# Substitutions in a nanobody against an EexN family lipoprotein

The target is an EexN family lipoprotein from Undibacterium, possibly a single domain of it: MKNTKQILKHLLLLTIASIAACSKPYEPKTIKYYAEHIAEAKLLVDKCVPQREKIVGYVNTPQGLDCNNAIEAYQNDQWDQYQKKLQESVNKFKRPFVAPK

The starting binder is a nanobody of 123 residues: QVQLVETGGGLVQAGGSLRLSCVASGGTFSSYPMGWFRQAPGKERDFVAGIKWSNSRIYYQDSVKGRFTISRDNAKNTVYLQMNSLKPEDTAVYYCKAVSFRGGRIDEDSAVWGRGTLVTVSS

A model of the two together, with the target as the first chain:
Amino acid sequence: MKNTKQILKHLLLLTIASIAACSKPYEPKTIKYYAEHIAEAKLLVDKCVPQREKIVGYVNTPQGLDCNNAIEAYQNDQWDQYQKKLQESVNKFKRPFVAPK
Amino acid sequence: QVQLVETGGGLVQAGGSLRLSCVASGGTFSSYPMGWFRQAPGKERDFVAGIKWSNSRIYYQDSVKGRFTISRDNAKNTVYLQMNSLKPEDTAVYYCKAVSFRGGRIDEDSAVWGRGTLVTVSS
């Protein structure tokens, strides 16, 4: 009663779907994604910057775009932290000096 | 290496306005985040405003927010500081600074300073 052709068809569809998923094109993440996942952005930047410097046309690949988006997000985070430290140094001098006893 | 020259300082009455310019030469200006700093007599050099490489990542010292505007024109290799509603406490030498990134991080060791321009605000 069981249809072996139907079972094989379902197995073949599962393998085709798995192969298609495994062969998906590289999909760069966005600047917004990396801004929300700075630790991930930093790890990618550390890995991809040497490749970017060595490979002609790297920035025109999906991997190159992903690298550039991670770099921009990471640099924005570093810029924001740098500026906040500068702002904090100014506010530190607004307090009156209190000499120790 | 980039070189920076500030202009536009002078004497102005309290409540008045000045526009400072910082012209860069000898480098790729659009690759340099920029800042304005000021030093009053007998005081340390303090942050005023910062701008990344476009008009979209801008920070101000709290005491100048709403009065000062930093901007840049990369085609003219120039960063500006529009200073409105000036107060006597804004009197200082104003300095332009360029920094760069190394490995995604700010590289203070490569920072470049201009020579400064004096702003005097009289009461």

The site is largely helical. The binder's CDR loops surround target W79 and Y82 and the polar Q75, N76 and D80, while its framework meets target Q83, L86, Q87 and V90. Numbering is sequential along each chain, with no antibody scheme, and residues are the binder's unless marked as the target's.

All structures here are computer models, and every effect on binding is predicted from them, not measured. Each design is compared with the working design, the best so far, which begins as the starting nanobody.

## Y59→M

Y59, in CDR2, lies against target W79, D80 and Q83 and hydrogen-bonds to that aspartate. With methionine here, the design is a poorer predicted binder. M59 keeps only target Q83, and backbone hydrogen bonds to target W79 and Q87 disappear nearby. The ring and hydroxyl probably both help to seat this region.

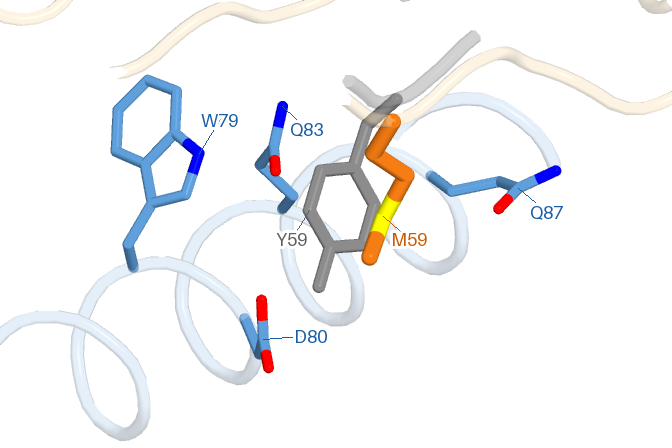
Y59→M beside target W79, D80, Q83 and Q87, with the old side chain gray, the new one orange and target residues blue. Dashes in these pictures mark polar contacts in a single prediction; a bond that most other predictions lack is treated as absent in the text.

## R57→E and G104→F

R57, in CDR2, rests on target N76 and W79 and forms a salt bridge with target D80; G104, in CDR3, grazes target Y74, Q75 and Q78. The pair comes out behind in the prediction. F104 finds a largely hydrophobic patch around target V45, V49, I71 and Y74, but E57 hardly reaches the target. Replacing a salt bridge with like charges may outweigh the added packing.

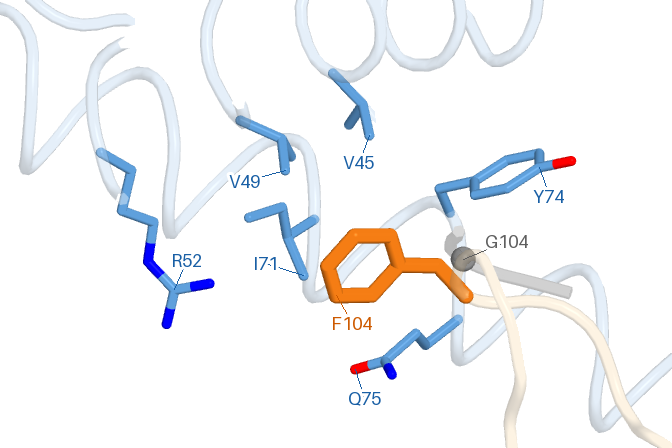
G104→F with target V45, V49, I71, Y74 and Q75.

## R57→K and F101→N

R57 supplies the charge opposite target D80, and F101, in CDR3, leans on target Q75. Substituting both is predicted to be severely damaging. No reliable binding pose emerges. Lysine lacks arginine's flat guanidinium group and asparagine lacks the aromatic ring, so either could be responsible.

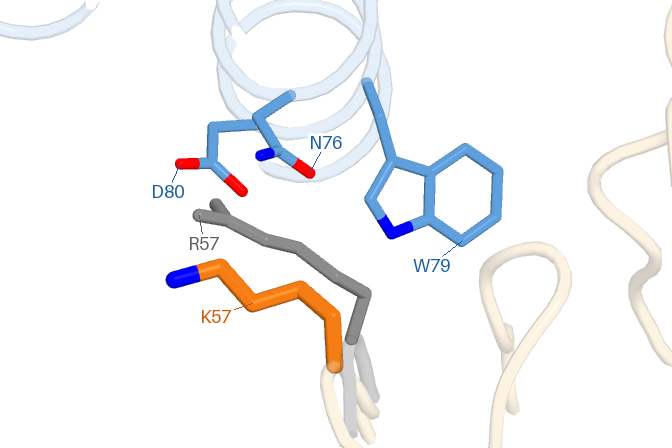
R57→K near target N76, W79 and D80.

## K97→V and V99→I

In CDR3, K97 hydrogen-bonds to target Y82, and V99 brushes target W79 and Y82. This design falls far behind in the prediction. The model cannot place it with confidence. Valine cannot supply lysine's hydrogen bond, a plausible cause, though the larger I99 may contribute.

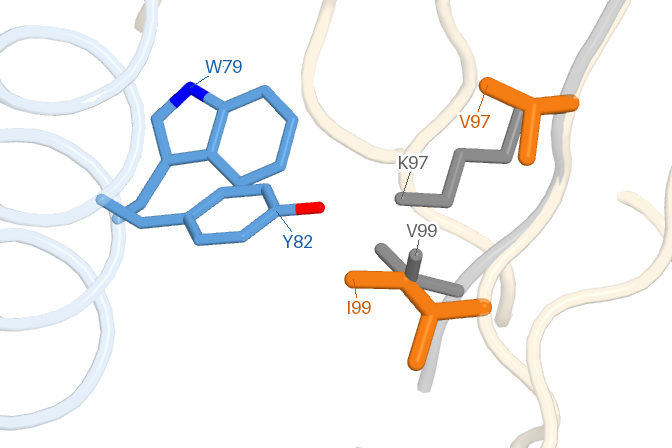
K97→V and V99→I, overlaid on the earlier design's pose, with target W79 and Y82.

## K52→L and F101→T

K52, in CDR2, lies along target Q75 and W79 and hydrogen-bonds to target N76; F101 also covers target Q75. The result is a much poorer predicted binder. Its placement is uncertain, perhaps because the substitutions remove a polar anchor and a ring from the same part of the site.

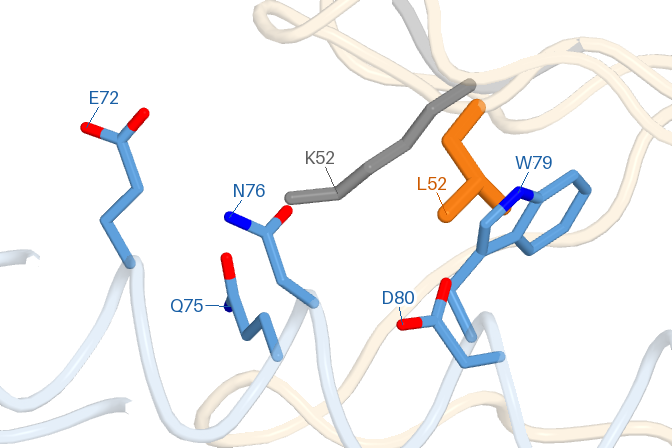
K52→L, overlaid on the earlier design's pose, with target E72, Q75, N76, W79 and D80.

## P33→M and V99→I

P33, in CDR1, sits against target W79, which V99 only skims. The prediction puts this pair behind the working design. M33 reaches target W79 and Y82, and N55 gains hydrogen bonds to target E72 and N76, while I99 has no lasting contact. These mostly added contacts do not explain the loss.

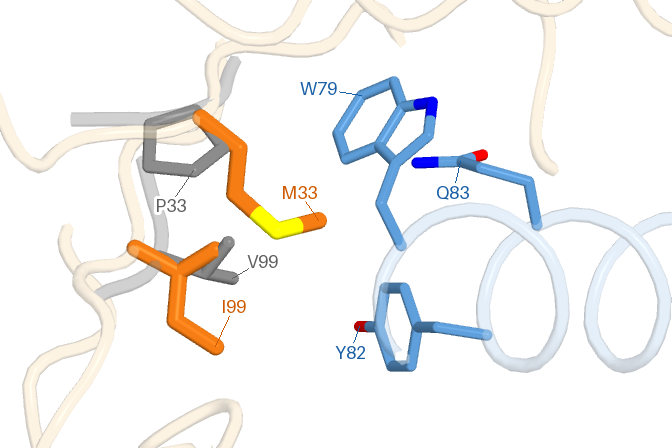
P33→M and V99→I beside target W79, Y82 and Q83.

## I51→V and R57→Y

I51, in CDR2, makes marginal contact with target W79, while R57 lies on it and pairs with target D80. Together the substitutions are predicted to be damaging. Y57 keeps the packing and backbone hydrogen bond and adds a hydrogen bond to target N76, and V51 remains peripheral. The missing salt bridge is the likely cost.

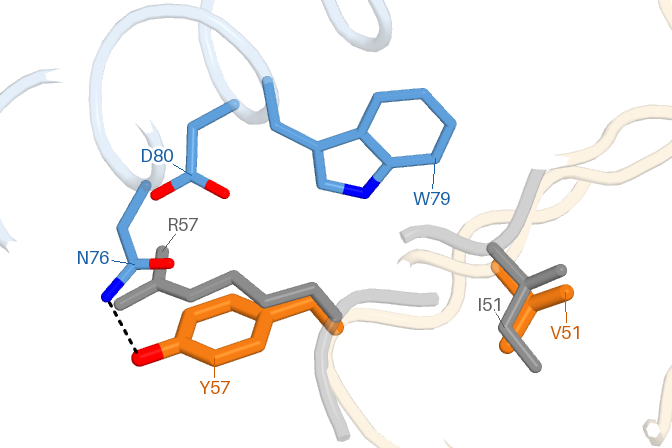
I51→V and R57→Y with target N76, W79 and D80.

## R57→Y

Here the arginine facing target D80 is replaced while I51 stays. The design is a far poorer predicted binder. It has no dependable pose, which supports a need for arginine here. Why tyrosine fares less badly alongside V51 is unclear.

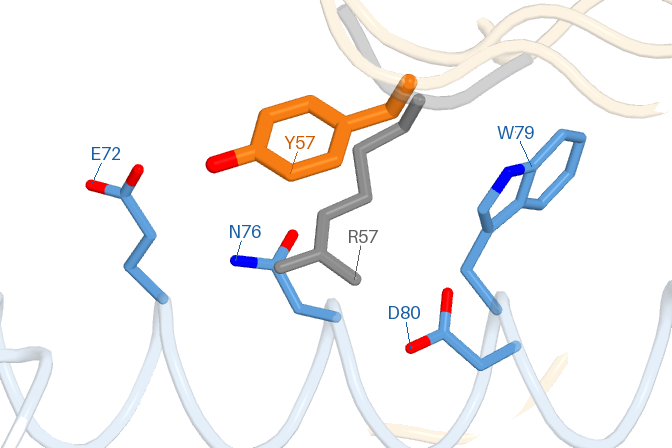
R57→Y, overlaid on the earlier design's pose, with target E72, N76, W79 and D80.

## P33→V and I106→L

P33 touches target W79, and I106, in CDR3, touches target W79 and Y82. This pair is predicted to be advantageous and enters the working design.

V33 stays on target W79, while L106 lies against target Q78 and Y82. The backbones of G104 and L106 now hydrogen-bond to target Q78, and N55 bonds to target E72 and N76, although F47 leaves target Q83. The loops seem to settle into a better fit, but neither substitution can be credited alone.

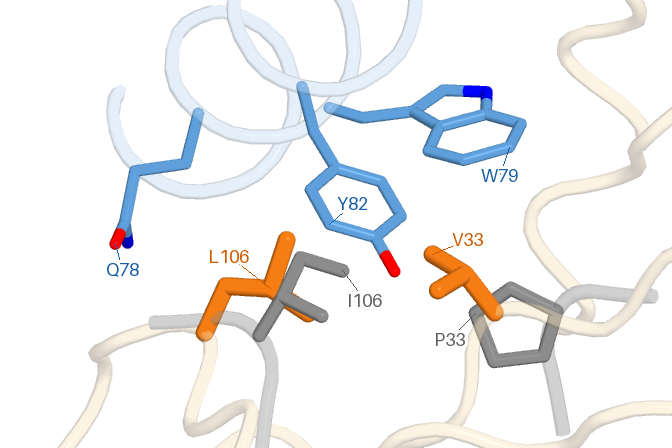
P33→V and I106→L beside target Q78, W79 and Y82.

## K97→M

K97 donates a hydrogen bond to target Y82. Methionine in its place is predicted to be highly damaging. M97 scarcely meets the tyrosine, and N55 loses its hydrogen bonds, despite small gains at F47 and R57. Since methionine has a similar reach, lysine's charged amino group appears to be what matters.

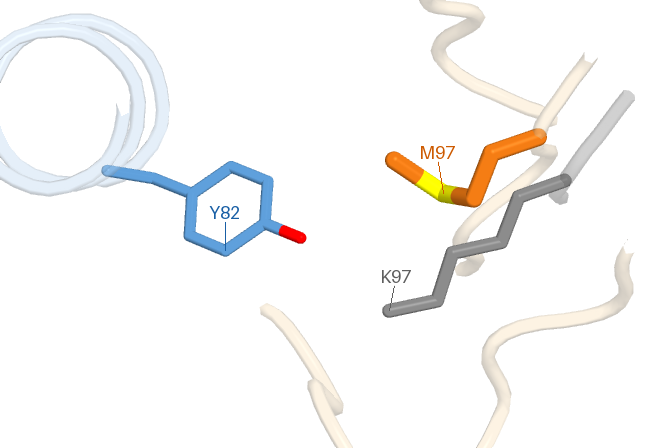
K97→M next to target Y82.

## N55→F and V99→Y

N55, in CDR2, hydrogen-bonds to target E72 and N76, and V99 just reaches target Y82. The design comes out far behind in the prediction. Y99 gains packing on target W79 and Y82 and a hydrogen bond to the latter, but F55 has no stable contact and L106 loses its packing on target Q78. Lost polar bonds or crowding within CDR3 could be responsible.

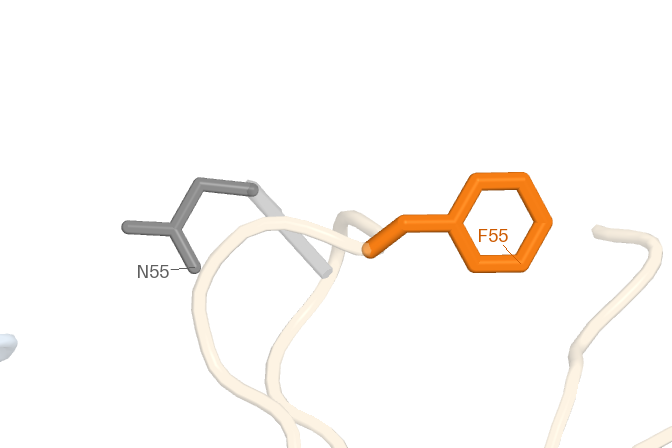
N55→F, with the old binder overlaid on the new pose and no target residue close enough to draw.

## A111→S

A111, in CDR3, has no persistent contact with the target. The serine version is a better predicted binder and becomes the working design. S111 also stays clear of the target, so contacts do not explain the gain; an effect on loop shape is possible.

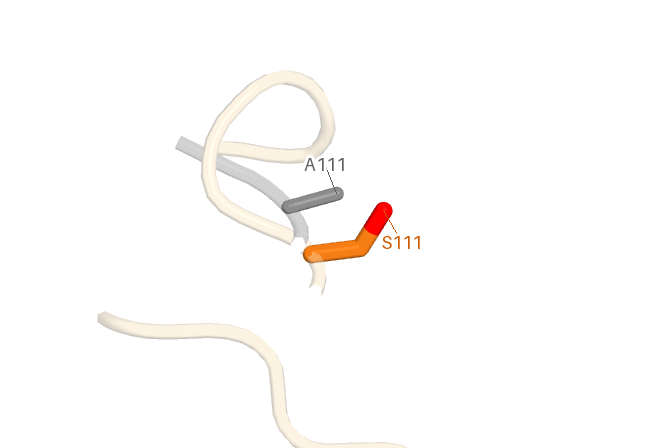
A111→S, with no target residue near enough to show.

## I51→V and Y59→T

I51 sits at the fringe of target W79, while Y59 spans target W79, D80 and Q83. Predicted binding is much poorer with these substitutions. No convincing pose is found. Threonine has a hydroxyl but is probably too short to stand in for tyrosine, though V51 may share the blame.

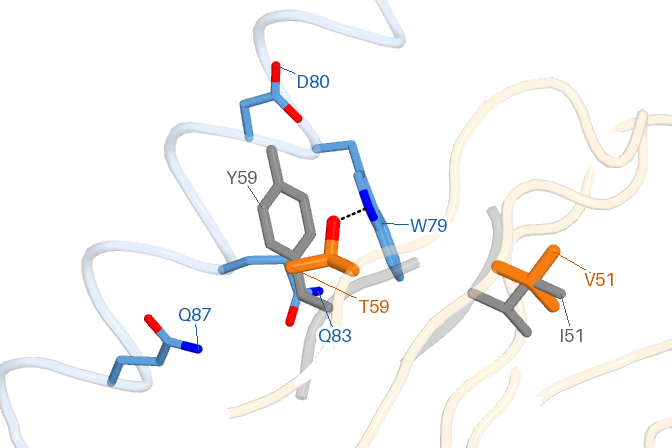
I51→V and Y59→T with target W79, D80, Q83 and Q87.

## V33→I

V33 rests against target W79. Adding a single methylene group is predicted to be very damaging. I33 still touches the tryptophan, but framework contacts with target Q87 and V90 vanish, as does the backbone bond from G104 to target Q78. The extra bulk may tilt the whole nanobody.

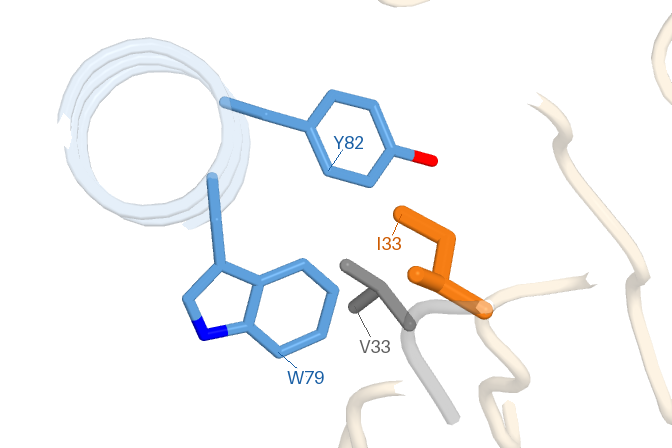
V33→I beside target W79 and Y82.

## R57→K and F101→Y

R57 bridges to target D80 and lies on target N76 and W79; F101 rests on target Q75. These conservative substitutions leave the design far behind in the prediction. K57 keeps the salt bridge but leaves target N76. Y101 hydrogen-bonds to the backbone of target Q75, and E108 to target Y82, yet the CDR3 backbone bonds to target Q78 are lost. The new bonds may come at the price of a displaced loop.

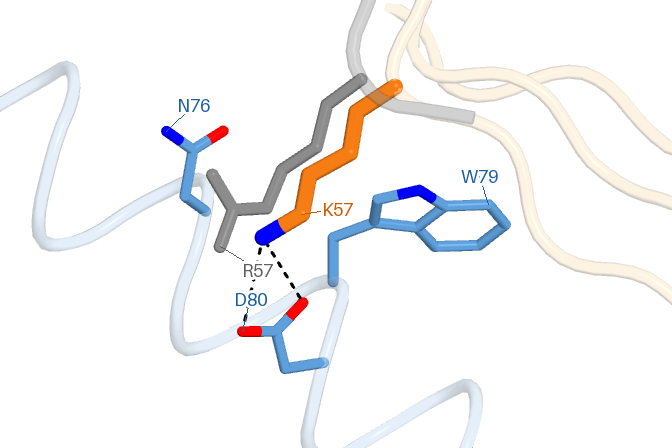
R57→K near target N76, W79 and D80.

## F101→I

F101 presents its ring to target Q75. Isoleucine makes a much poorer predicted binder. The model gives no trustworthy pose, suggesting that this position needs phenylalanine's flat shape as well as its hydrophobicity.

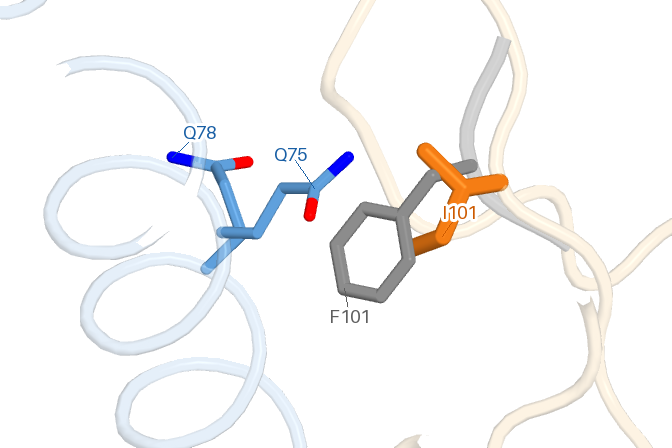
F101→I with target Q75 and Q78.

## V99→L

In the working design, V99 packs against target Y82. Leucine here comes out behind in the prediction. It keeps that contact, but G104 loses its backbone bond to target Q78 and L106 its packing there. A larger side chain probably nudges CDR3 out of position.

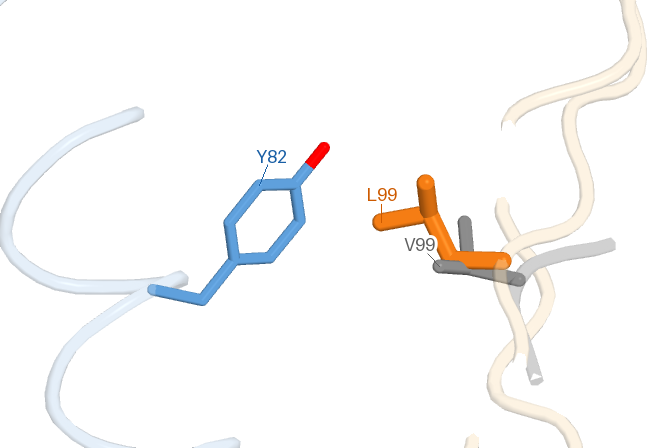
V99→L next to target Y82.

## Y59→R and L106→Y

Y59 hydrogen-bonds to target D80, and L106 fits against target Q78 and Y82. The combination is predicted to be severely damaging. The complex cannot be modelled reliably. Arginine might pair with the aspartate but gives up the ring, and Y106 may be too bulky; their effects cannot be separated.

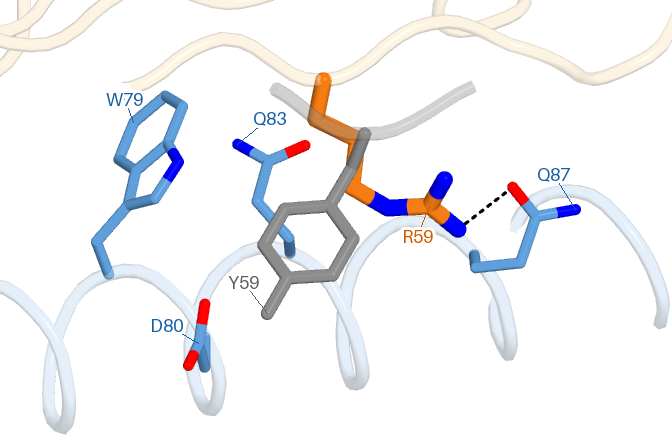
Y59→R among target W79, D80, Q83 and Q87.

## M34→I and G104→A

M34, in CDR1, makes no regular target contact, and G104 hydrogen-bonds to target Q78 through its backbone. This design comes out ahead in the prediction and is carried forward. A104 retains the bond and adds packing on target I71, while I34 stays out of the interface. The new methyl group may fill a small hydrophobic gap, though I34 could also help from within the fold.

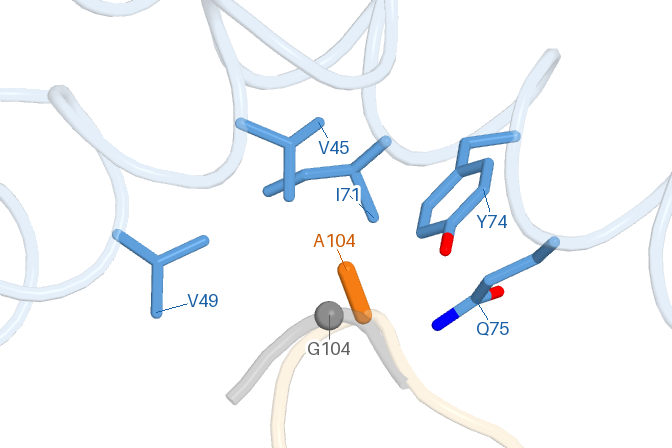
G104→A with target V45, V49, I71, Y74 and Q75.

## What this target wants

The best design overall carries P33→V, M34→I, G104→A, I106→L and A111→S. It is a far better predicted binder than the start, and its interface is modelled with confidence.

Its sequence is: QVQLVETGGGLVQAGGSLRLSCVASGGTFSSYVIGWFRQAPGKERDFVAGIKWSNSRIYYQDSVKGRFTISRDNAKNTVYLQMNSLKPEDTAVYYCKAVSFRGARLDEDSSVWGRGTLVTVSS

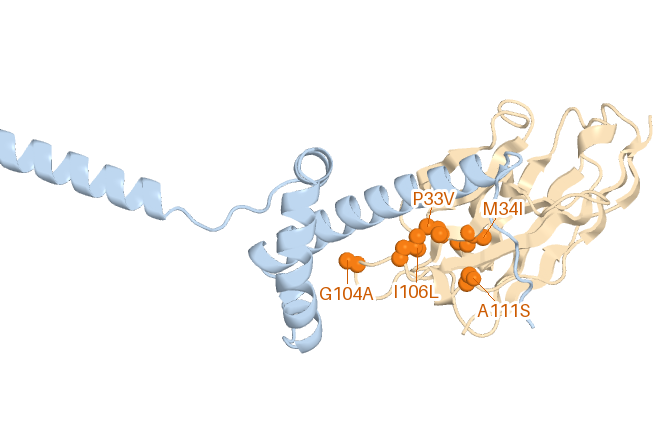
The final complex, with the target pale blue, the binder pale orange and side chains that differ from the start as orange spheres.

The predictions favor a close fit around target W79 and Y82, with valine at binder positions 33 and 99, and K97 to hydrogen-bond to the tyrosine. In CDR2, they favor R57 and Y59, which combine flat packing surfaces with polar bonds to target D80, and retain K52 and N55 opposite target E72 and N76.

In CDR3, the preferred arrangement has F101 on target Q75, with A104 and L106 bonding through their backbones to target Q78, although those two substitutions were only tested with partners. E108 forms a salt bridge with target K85, and framework F37 and F47 cover target L86.

The predictions argue against enlarging positions 33 and 99, removing the charge at 57 or 97, or replacing the aromatic residues at 59 and 101. Extra local contacts are a poor guide on their own, especially when the backbone bonds to target Q78 are lost.